# Redesigning a minibinder against a probable exodeoxyribonuclease III

The target is a probable exodeoxyribonuclease III from Hyphomicrobiales, possibly one domain of the full protein.

Target sequence: MPQTRQAFRRLENLGLTDAVRATTDATRLYSFWDYQAGAWPKNNGIRIDHLLLSPEAADRMTSAAIEKHVRAWEKPSDHVPVIAYFDFAA

Starting binder, 77 residues: RRREVVVYLPPQPDEDGAYFADILILDPDGRPRLVRAPVPPDASAALVSVVDGRLAVHASSLTAANLERLRAELARR

The two are predicted to dock like this:
């Protein structure tokens, strides 16, 4: 998707890191699946919820993940949590 | 190893259709801090920076202008 790749380049040019993208090259990474049109069973999602990191935060990040399994819980939100883990500065 | 954790929780819309992002920050001993901010439903970001050795978080709509403004504000911190 050319527009998505161009958006990532713009974030990098501003000095911001997308936490999830920095941890994996995987495709079909989504944070949202509509309730309608069978989006969840068909895996027709979009990624619209981002953790963006300053350079200092990016240096401390150890991992990040989209918690996709939460979408399968009882009465879930149509968005799922995005989590990142950071070393504590000690 | 001691860690801080950031959890970005986009909420469901409230009964008025407004969306809020909840950002949970867990300090190294597991104590939570919660940041709640209005965001649009179609593109949002939690911007994570470091202030005084600790994580600081802001939520915003994801536009080029907002990203540039937030980047500039974080550089002043």
């Amino acid at each position: 998707m050319p527009q998505t790749r161009q958006a990532f380049r713009r974030l990098e040019n501003l000095g911001l890191t997308d936490a999830v993208r920095a941890t994996t090259d995987a495709t079909r990474l989504y944070s949202f699946w509509d309730y309608q049109a069978g989006a969840w069973p068909k895996n027709n999602g979009i990624r619209i919820d981002h953790l963006l990191l300053s350079p200092e935060a990016a240096d401390r990040m150890t991992s990040a993940a989209i918690e996709k399994h939460v979408r399968a819980w009882e009465k879930p939100s149509d968005h799922v949590p995005v989590i990142a883990y950071f070393d504590f500065a000690a | 190893r001691r860690r801080e954790v950031v959890v970005y929780l986009p909420p469901q819309p409230d009964e008025d259709g407004a969306y809020f992002a909840d950002i949970l920050i867990l300090d190294p001993d597991g104590r939570p801090r919660l940041v709640r901010a209005p965001v649009p439903p179609d593109a949002s970001a939690a911007l994570v920076s470091v202030v005084d050795g600790r994580l600081a978080v802001h939520a915003s709509s994801l536009t080029a202008a907002n990203l540039e403004r937030l980047r500039a504000e974080l550089a002043r911190r």

The site centers on two target strands, His50 to Leu53 and Val82 to Asp87. In the starting model, the binder's first strand (residues 4 to 9) forms backbone hydrogen bonds with the target's Val82 strand, while its fifth strand (45 to 50) pairs with the target's His50 strand. The binder's helix lies near target Leu14.

All structures and outcomes here are computed, and none has been tested by experiment. Each variant is compared with the parent sequence, meaning the best design up to that point, and its changes are dropped unless it ranks better. Target residues are identified as such, and all others belong to the binder.

## The first strand and the helix

The variant p.Tyr8Asn/p.Arg71Leu is predicted to be severely damaging. In the parent sequence, Tyr8 lies against target Asp49 and Leu51 and bonds through its backbone to target Val82, while Arg71 rests on target Leu14. The variant has no reliable modelled pose. Small, polar asparagine may cover the target poorly, although the helix change could also contribute.

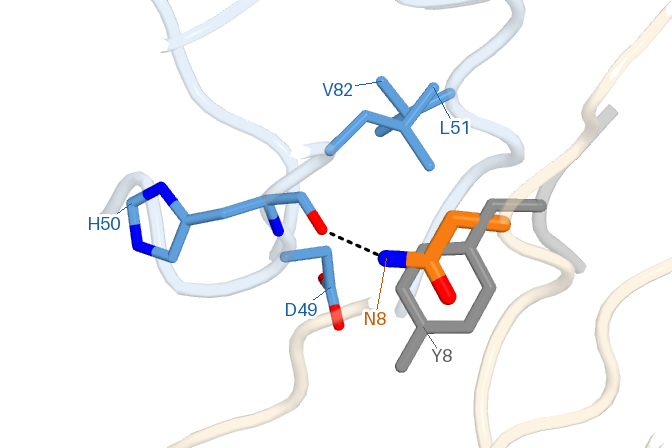
The p.Tyr8Asn change near target Asp49, Leu51 and Val82, with the old side chain gray, the new one orange and target residues blue. In every panel, a dashed line is a polar contact in that particular model; the text goes by what most predictions agree on, which may be fewer bonds.

With p.Arg54Met/p.Arg71His, the design ranks far worse and again cannot be placed with confidence. Arg54 has no consistent target partner, so Arg71 on target Leu14 is the only direct contact at stake. Both changes remove positive charge, but the contacts do not explain so large a loss.

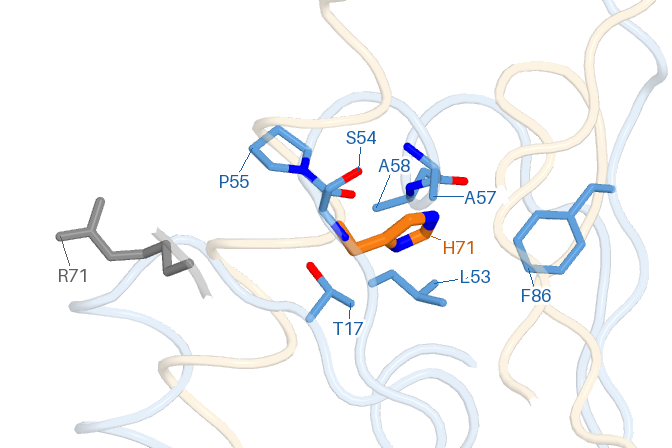
The p.Arg71His change, laid onto the earlier pose, with target Thr17, Leu53 and Ser54 among the residues drawn.

Reversing two charges in p.Glu4Arg/p.Glu68Lys is computed to be unfavorable. Arg4 keeps the glutamate's backbone bond to target Phe86 and its contact with target Phe88, and position 68 gives up only a marginal contact with target Leu14. With so little altered, the added positive charge is a possible cause.

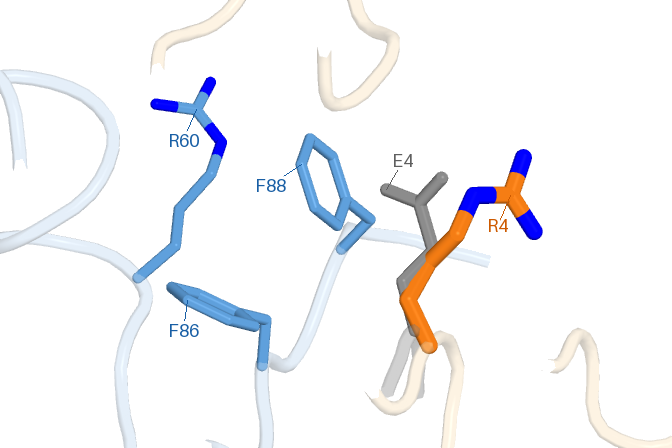
The p.Glu4Arg change beside target Arg60, Phe86 and Phe88.

The variant p.Val5Met/p.Pro10Gly is predicted to be advantageous and becomes the parent sequence. Val5 contacts target Tyr85, whereas the longer methionine also reaches target Ile83. Glycine largely gives up proline's contacts with target Asp49 and His79, but neighboring Leu9 now meets target His79 and Val80 as well as Pro81. A more flexible backbone may let the strand's end settle, though either change could account for the gain.

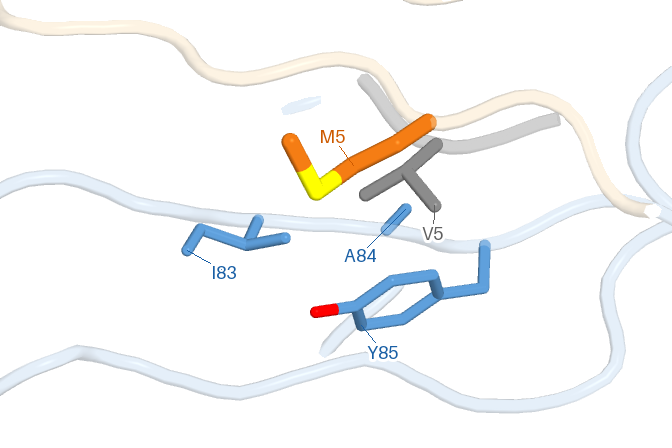
The p.Val5Met change beside target Ile83, Ala84 and Tyr85.

For p.Leu62Trp/p.Asn66Asp, the ranking is essentially unchanged. Tryptophan loses the contact Leu62 makes with target Phe8, and position 66 has no stable partner in either form. Leu70 meanwhile gains a contact with target Leu14, suggesting that this flank can trade one small contact for another.

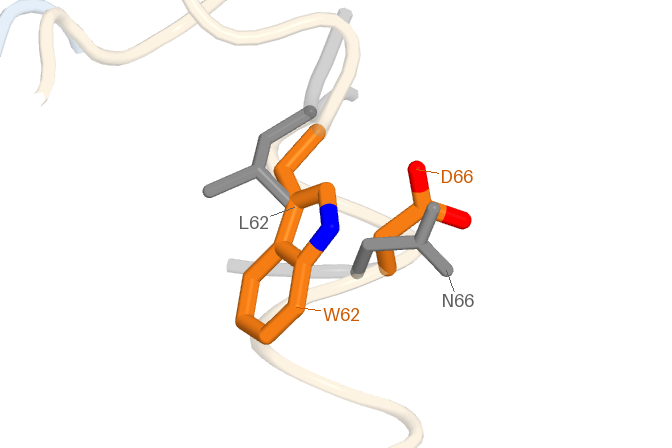
The p.Leu62Trp/p.Asn66Asp changes, with the old binder laid onto the new pose and no target residue close enough to draw.

## The paired strands and their neighbors

A large predicted loss follows p.Leu9Asp/p.Arg71Met. Leu9 nestles against target His79, Val80 and Pro81, which aspartate only grazes. Arg71 has no persistent contact in this parent sequence, and neither does methionine. The likelier cause is therefore position 9, where a short, charged side chain replaces a hydrophobic one.

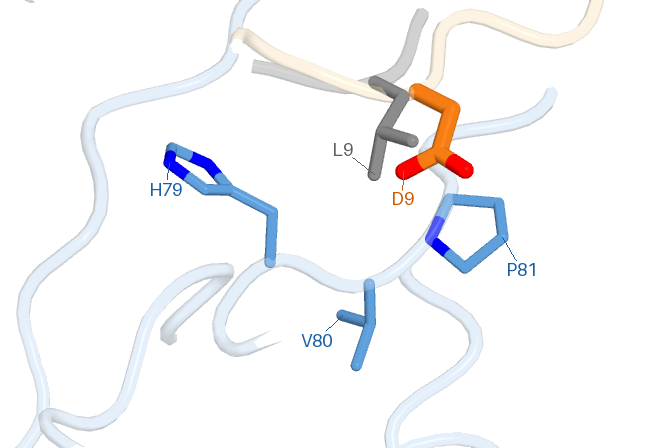
The p.Leu9Asp change beside target His79, Val80 and Pro81.

The variant p.Val48Gln/p.Ser49Thr is computed to be highly unfavorable. Val48 forms backbone bonds with target Leu52 and Ser54 and sits among target Leu53, Ala57 and Phe86. Glutamine retains none of this, Thr49 loses serine's faint contacts, and the binder shifts. A long, polar side chain probably fits this hydrophobic patch poorly.

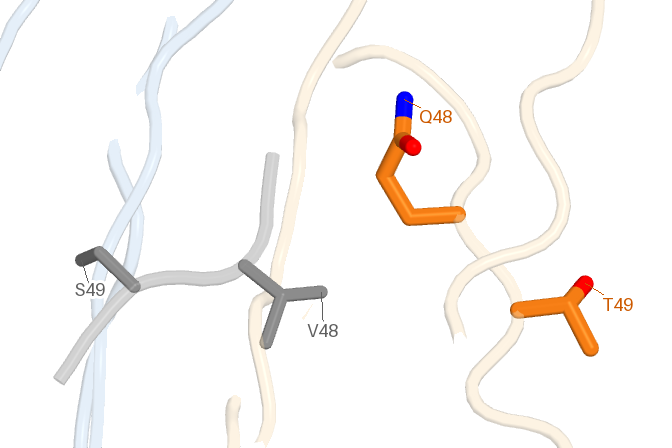
The p.Val48Gln/p.Ser49Thr changes, with the old binder laid onto the new pose and no target residue within drawing range.

Combining p.Leu9Asp/p.Ala45Arg ranks far worse and leaves no dependable pose. The leucine that covers target His79 to Pro81 is removed again, and a bulky, charged residue replaces Ala45 against target Leu52. Because aspartate at position 9 has already accompanied a large loss, this says little about Arg45 itself.

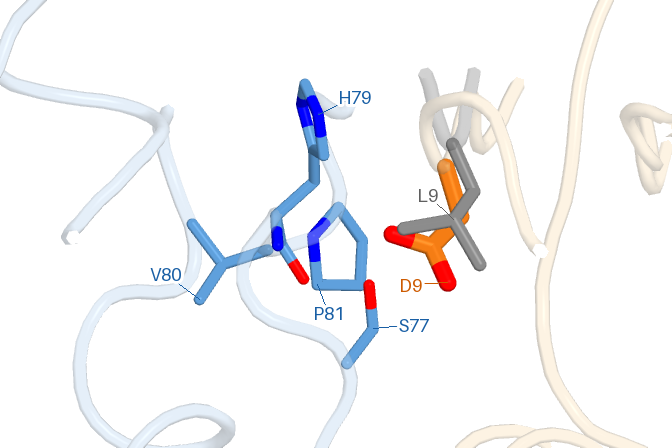
The p.Leu9Asp change near target Ser77, His79, Val80 and Pro81.

The variant p.Met5Val/p.Gln12Arg is predicted to be tolerated, with no net gain. Valine keeps target Tyr85 but loses target Ile83, and Arg12 merely brushes target Ser77, to which Gln12 forms a hydrogen bond. Neither lost interaction seems essential. This hints that Gly10 matters to the earlier gain, although the accompanying change prevents a clean test.

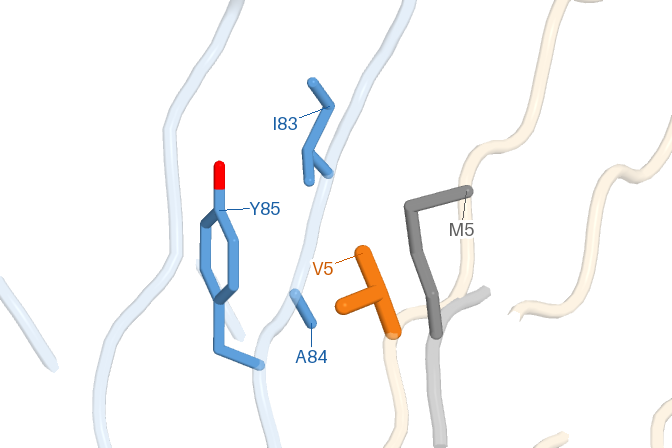
The p.Met5Val change beside target Ile83, Ala84 and Tyr85.

With p.Tyr8Leu/p.Ala45Thr, the design ranks worse. Leu8 preserves tyrosine's contacts and adds target His50, while Thr45 still meets target Leu52. However, Leu9 loses target His79 and Val80. One of the changes may subtly reposition the strand, so a new local contact need not improve the whole interface.

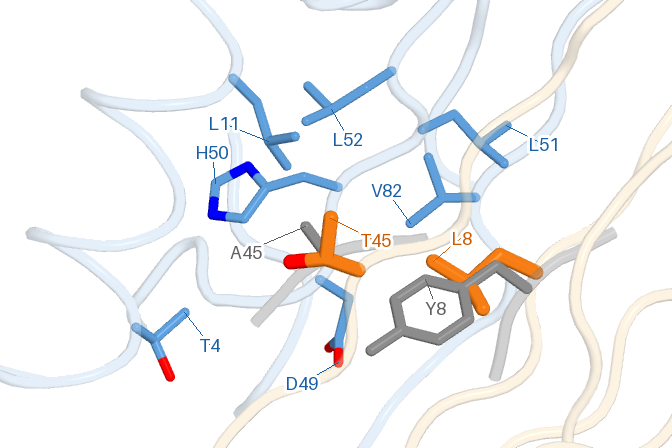
The p.Tyr8Leu/p.Ala45Thr changes, with target Asp49, His50, Leu51 and Leu52 among the residues drawn.

In the helix, p.Arg69Tyr/p.Leu70Ala is computed to be neutral. Neither position engages the target consistently before or after, which may explain the tolerance. Elsewhere, target Phe88 exchanges Pro28 for Val50 and Leu55 as partners.

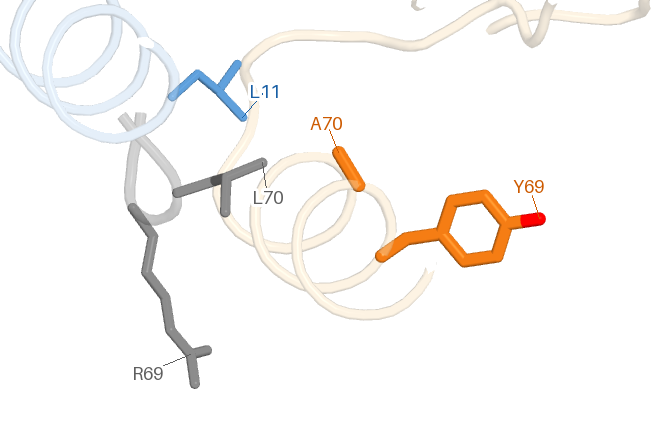
The p.Arg69Tyr/p.Leu70Ala changes near target Leu11, with the old binder laid onto the new pose.

The variant p.Val7Arg/p.Asn66Asp brings a predicted gain, and both changes enter the parent sequence. Val7 touches target Ile83. Arginine keeps that contact, adds target Pro81 and forms a salt bridge with target Glu67. Its long aliphatic stem can lie across nonpolar residues while its charged tip reaches the acid. Asp66 has no steady contact and also appeared in a neutral variant, so Arg7 is the more plausible source.

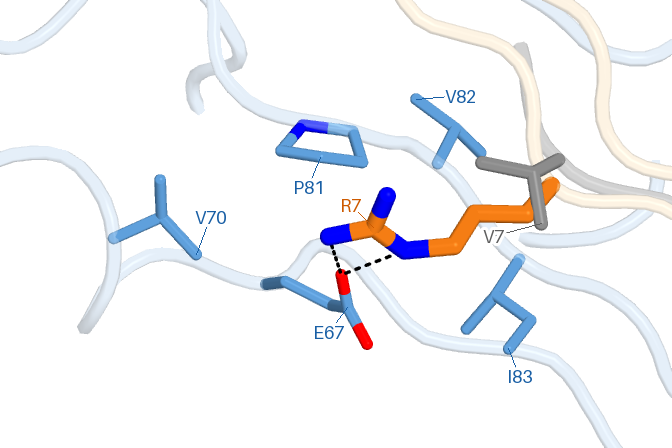
The p.Val7Arg change beside target Glu67, Pro81 and Ile83.

For p.Leu9Tyr/p.Ala21Arg, the prediction is strongly unfavorable. Tyr9 retains target Pro81 but loses target His79 and Val80, suggesting that a broad ring cannot settle where leucine does. Position 21 makes no lasting target contact in either form, although arginine there could disturb the binder's own fold.

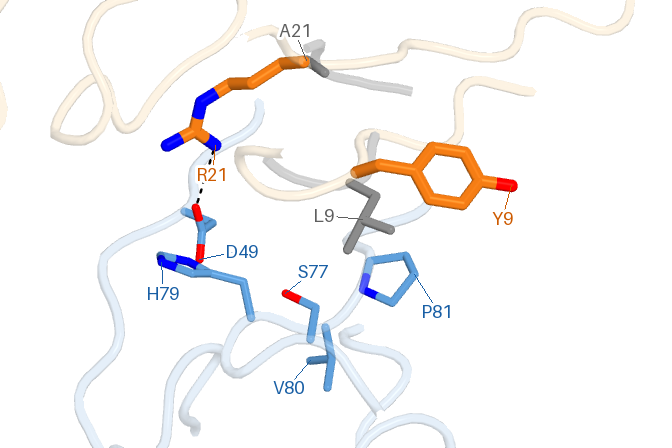
The p.Leu9Tyr/p.Ala21Arg changes, with target His79, Val80 and Pro81 among the residues drawn.

The variant p.Val48Pro/p.Gly53Tyr is predicted to be very damaging, and no pose is trustworthy. Proline lacks the amide hydrogen needed to donate a backbone bond, so it probably disrupts the pairing of Val48 with target Leu52 and Ser54. Gly53 only skims target Phe88, but tyrosine could also strain that loop.

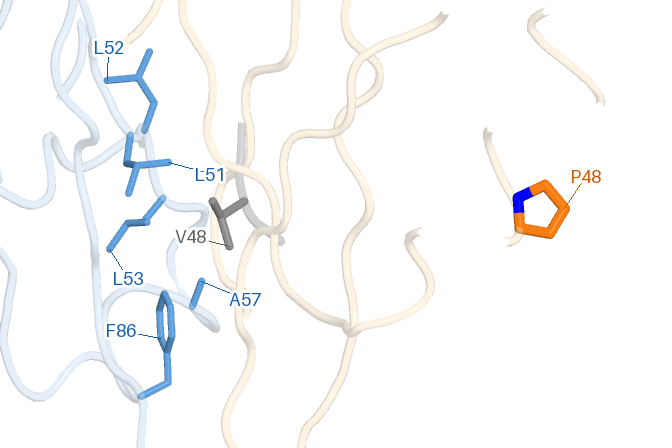
The p.Val48Pro change, laid onto the earlier pose, near target Leu52, Leu53, Ala57 and Phe86.

A predicted loss accompanies p.Tyr8His/p.Leu62Asn. Histidine keeps target Leu51 and the backbone bond to target Val82, but its smaller ring no longer contacts target Asp49. Asn62 trades a slight contact with target Leu52 for a hydrogen bond to the backbone of target Ile48. That new bond is apparently not enough to compensate.

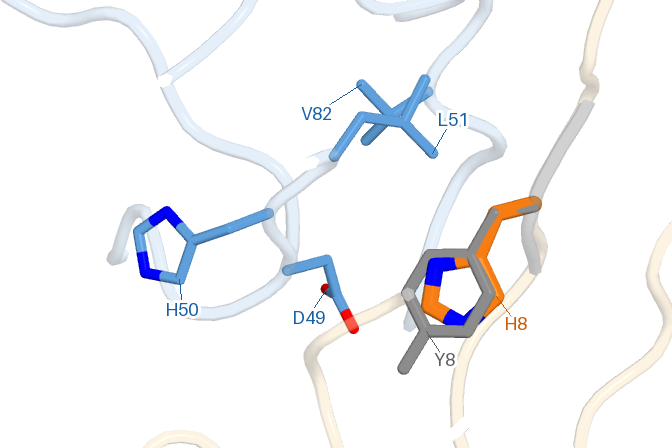
The p.Tyr8His change beside target Asp49, His50, Leu51 and Val82.

## The strand ends and flanking loops

The variant p.Arg1Ile/p.Gly10Ala ranks much worse. Ile1 contacts target Asp87, where Arg1 currently has no steady partner, and Ala10 sits more firmly against target His79 than glycine does. Glu4 and Pro28 lose contacts with target Phe86 and Phe88, respectively, but such losses also occur without penalty. The contacts leave the result unexplained, though position 10 may need glycine's backbone freedom.

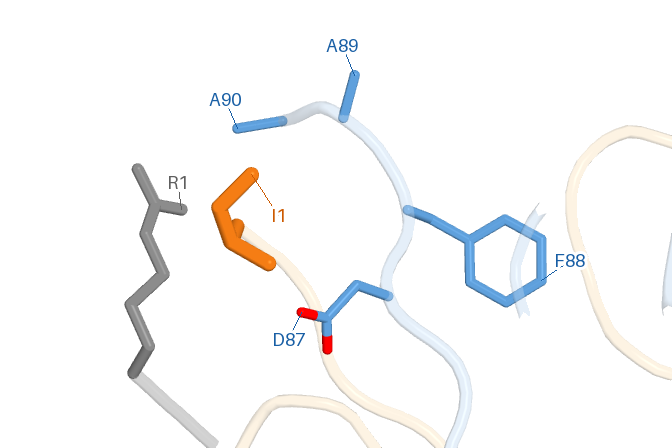
The p.Arg1Ile change near target Asp87 and Phe88, with the old binder laid onto the new pose.

The pair p.Tyr8Arg/p.Leu9Phe is computed to be markedly unfavorable. Arg8 keeps tyrosine's contacts and adds a salt bridge with target Asp49. Phe9, however, loses target His79 and Val80, just as Tyr9 does, and the pose moves. The repeated pattern suggests that aromatic bulk suits position 9 poorly, and it may mask any benefit from the salt bridge.

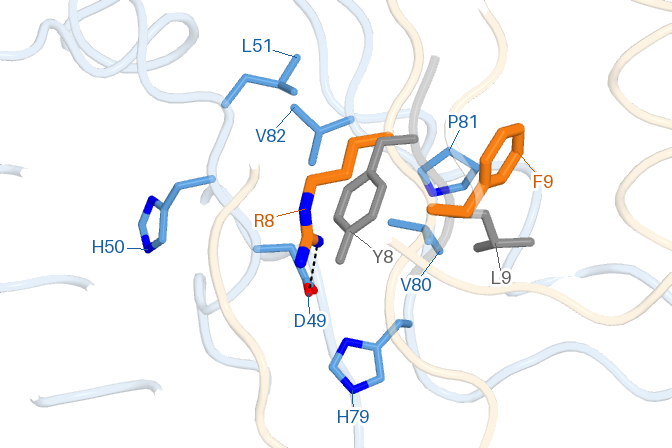
The p.Tyr8Arg/p.Leu9Phe changes near target Asp49, Leu51, His79, Val80 and Pro81.

With p.Pro28Ser/p.Leu55Ala, the design ranks about level with the parent sequence. Serine loses proline's contact with target Phe88, while Ala55 keeps that residue but no longer reaches target Phe86. Val48 picks up target Phe86 and Arg1 forms a salt bridge with target Asp87, which may offset the losses.

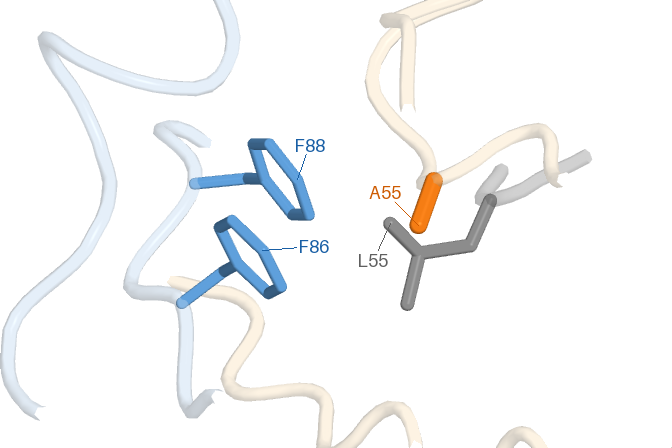
The p.Leu55Ala change beside target Phe86 and Phe88.

The variant p.Ser44Val/p.Leu74Gln is computed to be favorable, and both changes are kept. Valine preserves serine's backbone bond to target His50 and adds packing against target Ile48 and His50. Its branched side chain also suits the extended backbone leading into a strand. Gln74 leaves target Leu14 and lies loosely by target Gly15 and Leu16, while Leu67 gains target His50. Val44 offers the clearer explanation, but it is not tested alone.

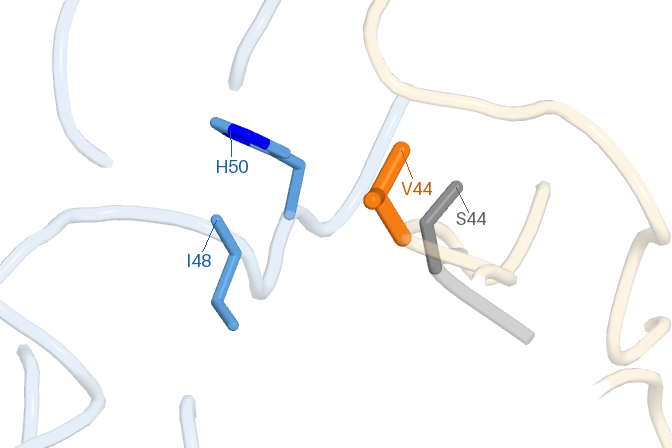
The p.Ser44Val change beside target Ile48 and His50.

## The assembled interface

The best design carries p.Val5Met/p.Val7Arg/p.Pro10Gly/p.Ser44Val/p.Asn66Asp/p.Leu74Gln. It ranks far better than the starting binder, and its interface is predicted with confidence.

Final sequence: RRREMVRYLGPQPDEDGAYFADILILDPDGRPRLVRAPVPPDAVAALVSVVDGRLAVHASSLTAADLERLRAEQARR

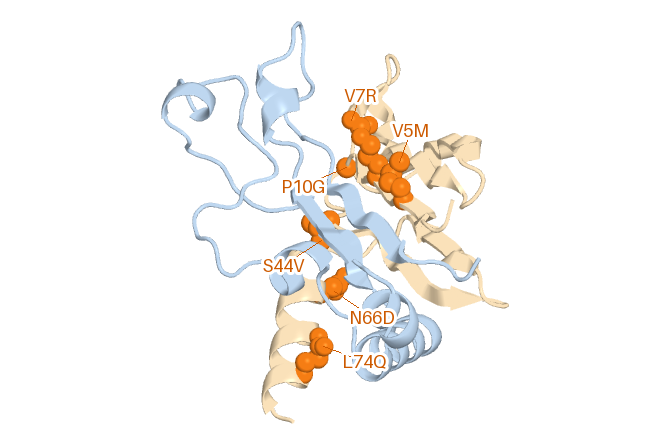
The whole final complex, with the target pale blue, the binder pale orange and side chains that differ from the start as orange spheres.

The predictions favor a binder that pairs with both target strands. Binder residues 2, 4, 6 and 8 form backbone bonds with target Phe88, Phe86, Ala84 and Val82, while residues 44, 46 and 48 bond with target His50, Leu52 and Ser54.

On this framework, the favored side chains are leucine at position 9 against target His79 to Pro81, tyrosine at 8 across target Asp49 and Leu51, and compact, hydrophobic valine at 48 by target Leu53. Arginine at 7 reaching target Glu67, valine at 44 against target Ile48, and glycine at 10 each accompany a predicted gain. Position 5 appears to accept methionine or valine, and positions 28, 55, 69 and 70 seem permissive.

The predictions discourage acidic or aromatic residues at 9, glutamine or proline at 48, and the tested replacements for Tyr8. Every replacement of Arg71, which forms a salt bridge with target Asp18 in the final model, also occurs in a much poorer variant. Because all changes come in pairs, these preferences remain inferences, best supported where several variants agree.